User: The target is an acylphosphatase from Ligilactobacillus, and the binder is a 71-residue minibinder.

Target sequence: MFESLVKKLQKIYLHSSVTTVPIPDFKETAPERRRILFTGIVQGVGFRYQAKLLADRLFLSGWVKNLPNGQVEMVVQGAPEKIDFLISQMQHTGRIKISRIQTHLLEVDWTEAGFKILS

Starting binder: MTIFEEIKEKIDSLSPDEAIALAFLPKQIVANLYEENGGKMSPKAKEVLDLFKEMIEARPEYFEPYKESLQ

Modelled complex:
């Protein structure tokens, strides 16, 4: 069964990185790529670190960085349900206050791997 | 039976969308393990990378976009 293969692969990595946030069992689907702008109280509140931790656990690729205007910019690639989960979790810390989310669909970048914090 | 042997046995039963989605996972696993190992390839990461290559070789028509990722 496809999903048993996915679980065995995921176990290779999960043993190497553990967090307390529960991750739902998502179906692995073809990736999409989004550019997302977050407006609000999003800088200096642990946003980029939280995004990095979740993206690694969800096996998403891309990056996140602070913009000079106070926004956070993210490019994120992976299964759409995982991206939606990441976004929803960014609103669950008391320090992060997201007032607006702007999303643009990008072409998939098949060479992109891993998720990084940029300056 | 290793996960590699299991994937080889079942690759023919995967749809193209399932194969593409499955192959995306080892790419991220290798990248994450590489970063956690100080930017060096560990034996575990090497095994996952080899699996990725075997999947591409088993069904090259499904994985044409990924071929450049191996370069």
């Amino acid at each position: 069964m496809f999903e048993s293969l996915v679980k065995k692969l995921q176990k290779i990595y999960l043993h190497s990185s553990v967090t307390t946030v529960p991750i739902p069992d998502f179906k692995e689907t073809a990736p999409e790529r989004r550019r997302i702008l977050f407006t609000g109280i999003v800088q200096g509140v642990g946003f980029r670190y939280q995004a990095k931790l979740l993206a690694d656990r969800l096996f998403l690729s891309g990056w996140v960085k602070n913009l000079p205007n106070g926004q956070v910019e993210m490019v994120v690639q992976g299964a759409p349900e995982k991206i939606d989960f990441l976004i929803s979790q960014m609103q669950h810390t008391g320090r992060i206050k997201i007032s607006r989310i702007q999303t643009h669909l990008l072409e998939v970048d098949w060479t992109e791997a891993g998720f990084k914090i940029l300056s | 039976m290793t996960i590699f042997e299991e994937i080889k046995e079942k690759i023919d039963s995967l749809s193209p969308d399932e194969a593409i989605a499955l192959a995306f996972l080892p790419k991220q696993i290798v990248a994450n393990l590489y970063e956690e190992n100080g930017g060096k390839m560990s034996p575990k990461a090497k095994e996952v990378l080899d699996l990725f290559k075997e999947m591409i070789e088993a069904r090259p028509e499904y994985f044409e976009p990924y071929k450049e990722s191996l370069q």

What is the site like?

Advisor: It spans the target's largely hydrophobic N-terminal helix, a surface around F59, and loops including E28 to P31 and V108 to G114. All structures and outcomes here are model predictions, untested by experiment. The starting binder, our current lead, has no reliably predicted position on the target.

User: In the first trial, what does E18->W do to the strength of the complex?

Advisor: It is predicted to weaken it. An acid in the binder's second helix becomes a bulky aromatic, but neither version docks convincingly, so contacts cannot explain why.

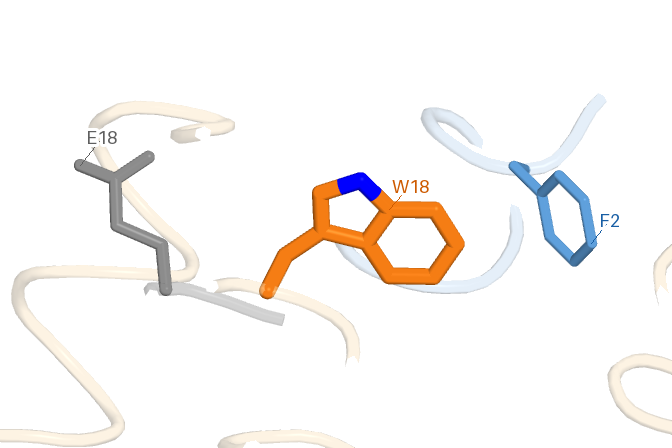
E18->W near target F2, with the old binder overlaid on the new pose, the old side chain gray, the new one orange and the target blue. Each close-up shows one of several predicted models, with close polar atoms joined by dashes; the description keeps to bonds found in a majority of the models.

User: Tell me plainly whether F24->M helps or harms binding.

Advisor: It harms predicted binding. A flexible side chain replaces a ring in the second helix, and the placement stays uncertain.

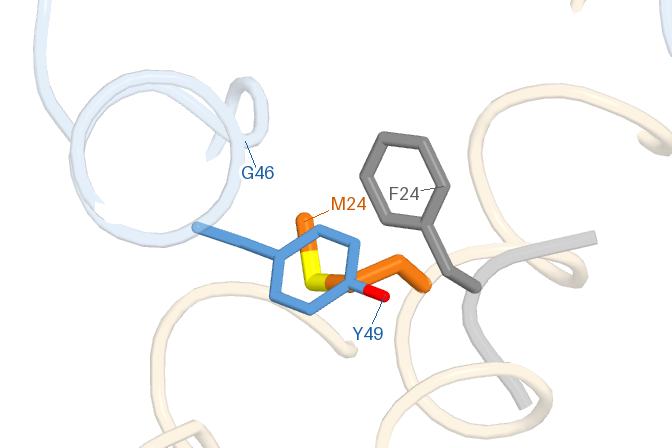
F24->M near target G46 and Y49, with the old binder overlaid on the new pose.

User: Is the binder improved by L25->F with K44->E?

Advisor: It appears not; predicted binding worsens. One change enlarges a second-helix hydrophobe and the other reverses a third-helix charge, with no trustworthy contacts to interpret.

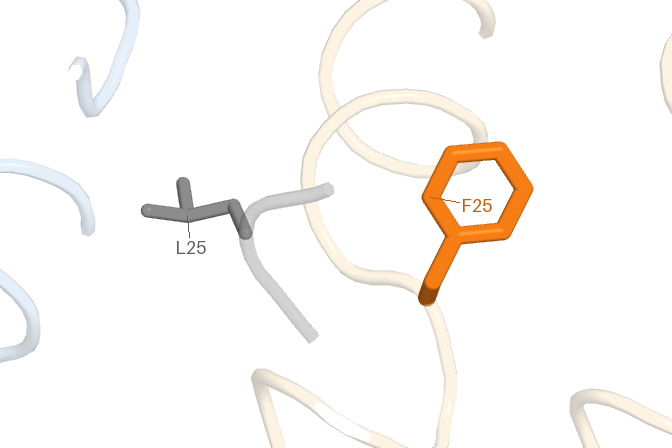
L25->F, with the old binder overlaid on the new pose and no target residue close enough to draw.

User: If built, would a variant with I7->L and E35->R beat the current lead?

Advisor: Probably not; it is expected to fall short. Reshaping a first-helix hydrophobe and reversing a second-helix charge leaves the docking unresolved. The starting binder remains the current lead.

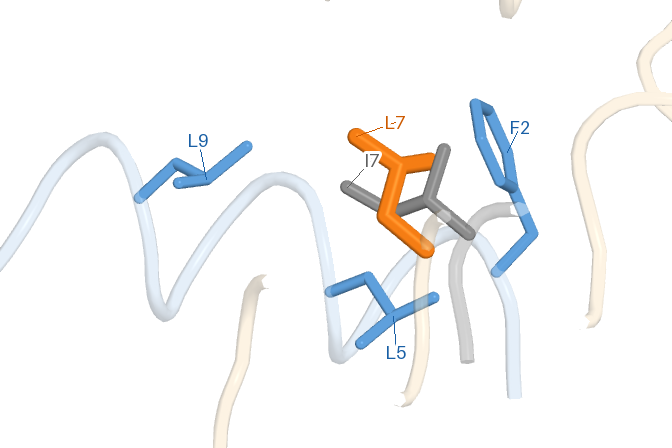
I7->L near target F2, L5 and L9, with the old binder overlaid on the new pose.

User: What does K27->R do to the strength of the complex?

Advisor: It strengthens it greatly in the prediction, and this becomes the current lead. The binder now has a well-defined position, where R27, in its second helix, hydrogen-bonds to the backbone of target W110 and T111 and rests against W110 and A113. Arginine keeps lysine's charge but has a flat tip with more hydrogen-bond donors, which plausibly suits this loop's carbonyls.

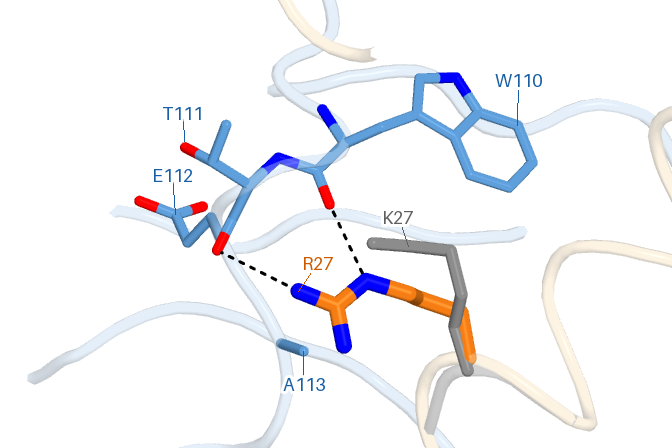
K27->R beside target W110, T111, E112 and A113.

User: Does F24->Y with Q28->N help or harm?

Advisor: It harms predicted binding severely. In the current lead, F24 nestles among target P31, Q77, G78 and W110, while binder Q28 touches target F59 and A113 and hydrogen-bonds to the G114 backbone. With an added hydroxyl and a shorter amide, the docking becomes unreliable, though this trial cannot divide the blame.

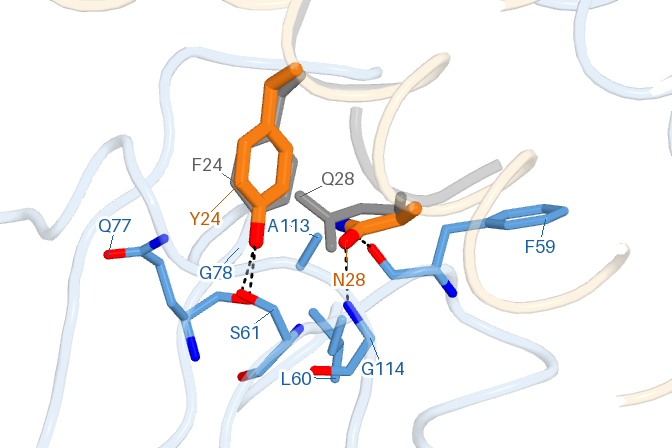
F24->Y and Q28->N among target residues including F59, Q77, G78, A113 and G114.

User: Is the binder improved by K10->L with N32->Y?

Advisor: It appears not; computed binding worsens sharply. The binder's first-helix K10 lies against target M1, and its second-helix N32 against target Y13. Greasier side chains might seem to suit those partners, yet the variant has no dependable placement. Either change could be responsible.

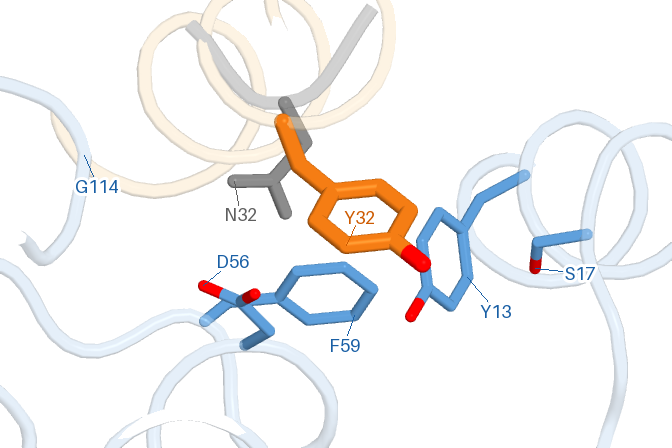
N32->Y with target Y13, S17, D56, F59 and G114.

User: Would a Y66->M variant beat the current lead?

Advisor: Probably not; it is expected to fall far short. Y66, in a binder loop, leans on target V108 and W110, and with methionine the pose becomes uncertain. A broad ring may be what that surface needs.

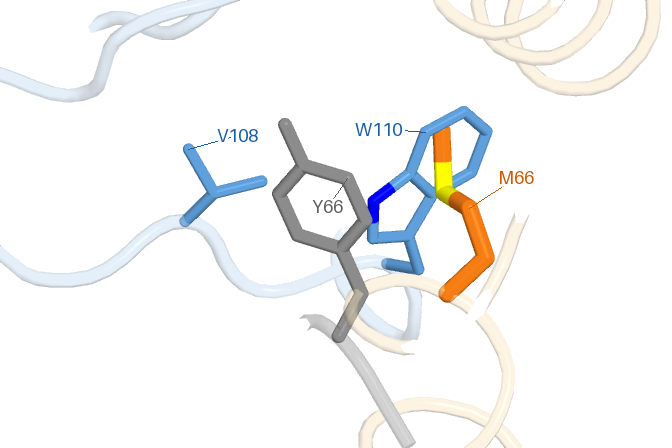
Y66->M overlaid on the earlier pose, beside target V108 and W110.

User: What does A31->I do to the complex?

Advisor: It is predicted to weaken it greatly. Second-helix A31 sits against target A113, whereas the variant finds no clear position. A branched side chain probably crowds this close approach.

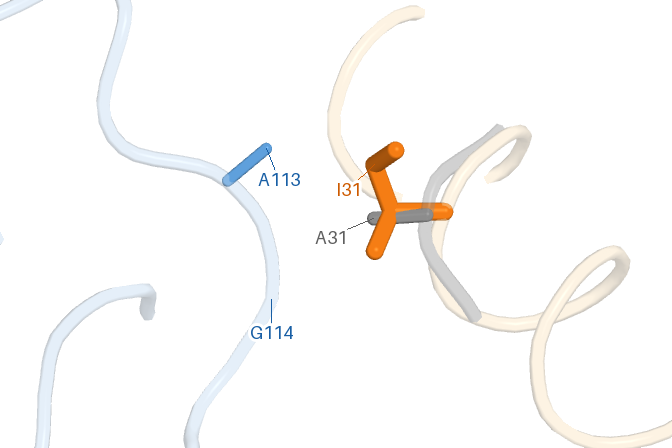
A31->I beside target A113 and G114.

User: Plainly, does E35->I help or harm?

Advisor: It does great harm to modelled binding. Binder E35 forms a salt bridge with target K52, although it also lies near the like-charged D56. Isoleucine removes both attraction and repulsion, and convincing docking is lost, suggesting that the acid is worthwhile on balance.

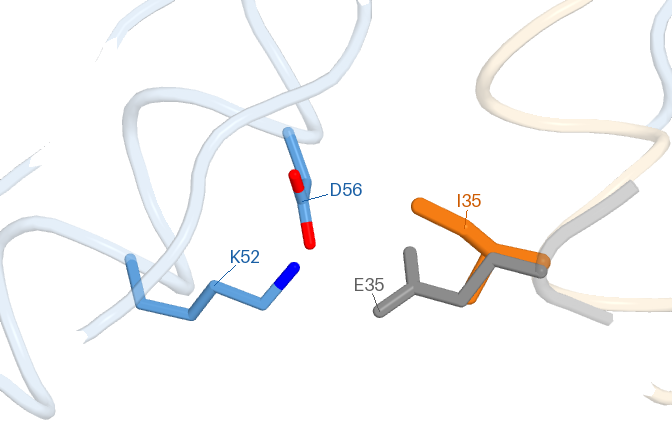
E35->I beside target K52 and D56.

User: Is the binder improved by Q28->N alone?

Advisor: It appears not; predicted binding is much worse. Binder N28 keeps the contact with target F59 and the bond to the G114 backbone, and adds a bond to the F59 backbone, but loses A113. Target L9 also trades binder I3 for P26 and I29. Glutamine's reach may matter more than an extra hydrogen bond.

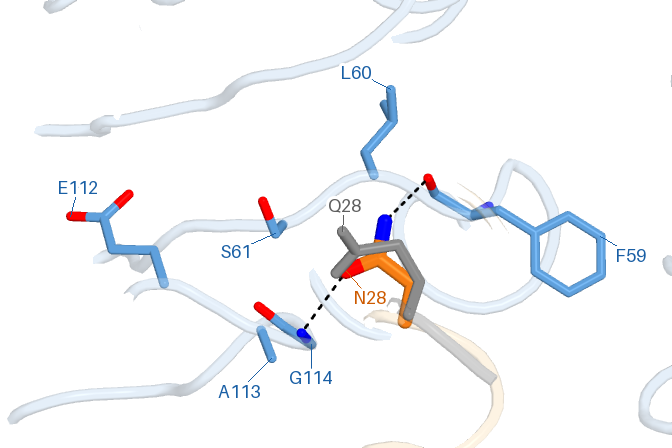
Q28->N among target residues including F59, A113 and G114.

User: If built, would a variant with K10->F and L22->Q beat the current lead?

Advisor: Probably not; it is predicted to trail badly. Binder position 10 switches from target M1 to F2. Second-helix L22 covers target F2, L5, V6 and L9, whereas Q22 turns to target E28 and bonds to its backbone. Leaving that hydrophobic patch could be costly, but other contacts shift too, and neither change is tested alone.

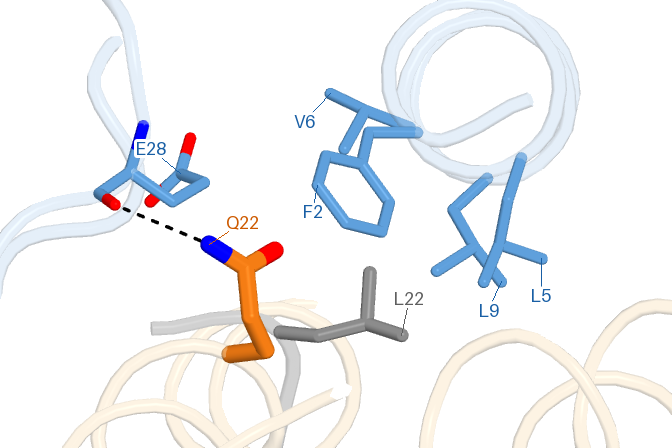
L22->Q with target F2, L5, V6, L9 and E28.

User: What do F24->D and K44->A do to the complex?

Advisor: They weaken it greatly in the model, leaving no credible pose. Aspartate puts a charge where binder F24 meets target P31 and W110. Alanine removes the binder K44 side chain, which touches target I12 and hydrogen-bonds to its backbone. Either loss could matter.

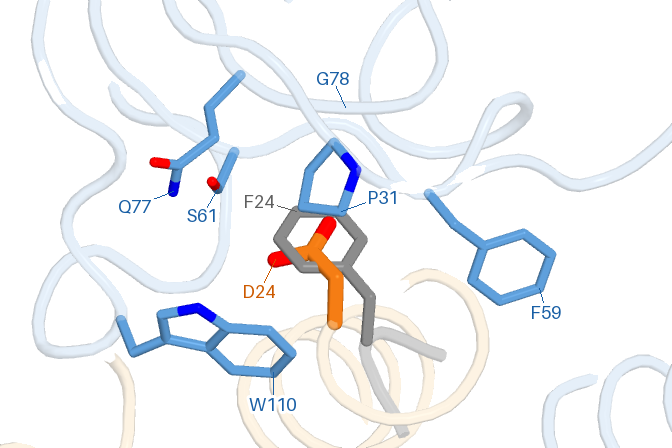
F24->D overlaid on the earlier pose, among target residues including P31, Q77, G78 and W110.

User: Does L25->V help or harm?

Advisor: It harms predicted binding. Binder L25 reaches target V6, E28 and F59; valine keeps F59 and picks up L9 but loses the other two. Its shorter side chain may fill the space less well, despite a new backbone hydrogen bond between binder S69 and target T111.

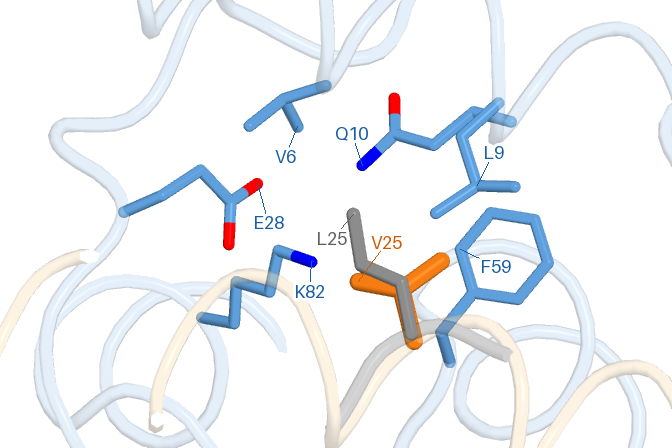
L25->V among target residues including V6, L9, E28 and F59.

User: Is the binder improved by F52->V?

Advisor: It appears not; computed binding drops steeply. Third-helix F52 presses on target W110, and the variant cannot be placed reliably. Valine is probably too short to reach the tryptophan.

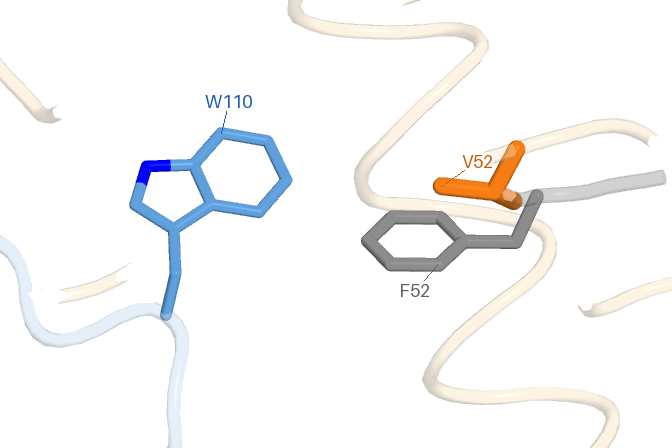
F52->V beside target W110.

User: Would a variant with E6->D and K44->R beat the current lead?

Advisor: Probably not; it is expected to bind far worse. First-helix E6 touches target L5 and forms a salt bridge with K8, while binder K44 bonds to the target I12 backbone. Both charges survive, yet the docking becomes doubtful, so length or shape seems to matter at one or both positions.

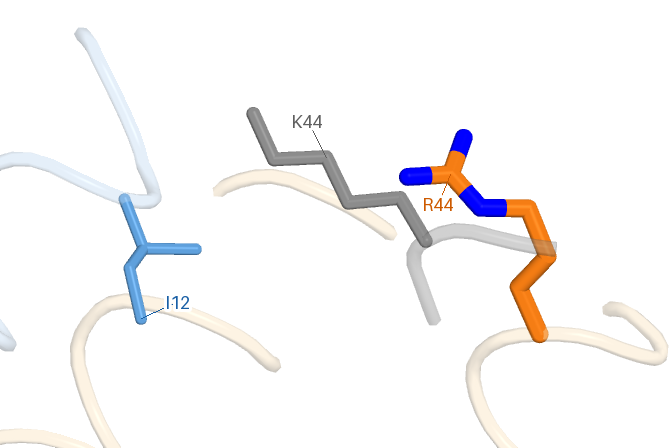
K44->R overlaid on the earlier pose, beside target I12.

User: What do K10->N and P26->L do to the complex?

Advisor: They are predicted to strengthen it greatly, and both join the current lead. Binder N10 keeps lysine's contact with target M1. In the second helix, P26 only grazes target L9, whereas L26 sits against it. Binder I3, L25 and I29 gain target I12, Q10 and L9 respectively, while binder F4 loses target I12 and binder L22 loses target L5 and V6. Leucine may improve hydrophobic packing, and removing proline may steady the helix, but neither change can be credited separately.

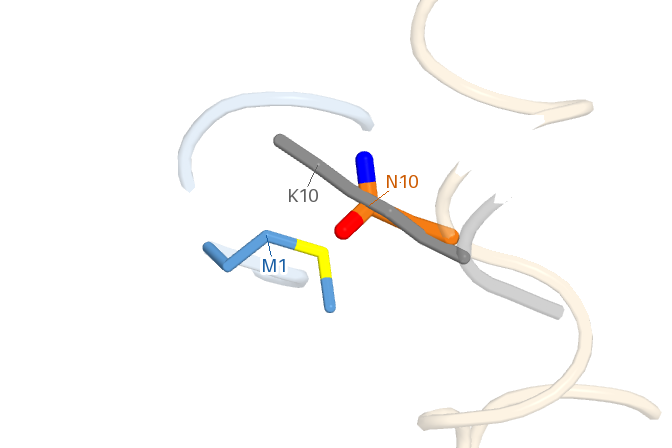
K10->N beside target M1.

User: Which design is best overall?

Advisor: The one carrying K10->N, P26->L and K27->R, which has a confidently modelled interface and is predicted to bind far better than the start.

Final binder: MTIFEEIKENIDSLSPDEAIALAFLLRQIVANLYEENGGKMSPKAKEVLDLFKEMIEARPEYFEPYKESLQ

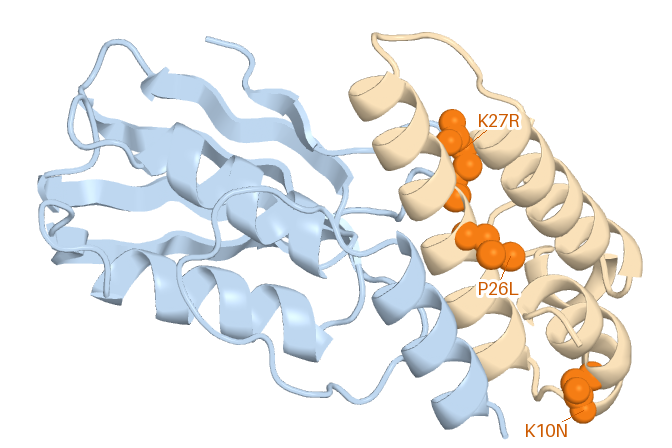
The final complex, with the target pale blue, the binder pale orange and the side chains that differ from the start as orange spheres.

User: What does this target want from a binder?

Advisor: The predictions favor hydrophobic side chains along the target's N-terminal helix, with binder I3, I7, L25, L26 and I29 around target L9. They also favor aromatics at binder positions 24, 52 and 66, around target W110.

Beside target A113, they favor a binder with arginine at 27, glutamine at 28 and a small residue at 31, although R27's earlier hydrogen bonds are not evident in the final model. Binder glutamates at 6 and 35 pair with target K8 and K52.

They disfavor replacing the rings at binder positions 52 and 66 with nonaromatic side chains, shortening 25 or 28, crowding 31, and swapping the acid at 35 for a hydrophobe. Polar replacements at 22 and 24 also look risky, though that evidence comes only from paired changes.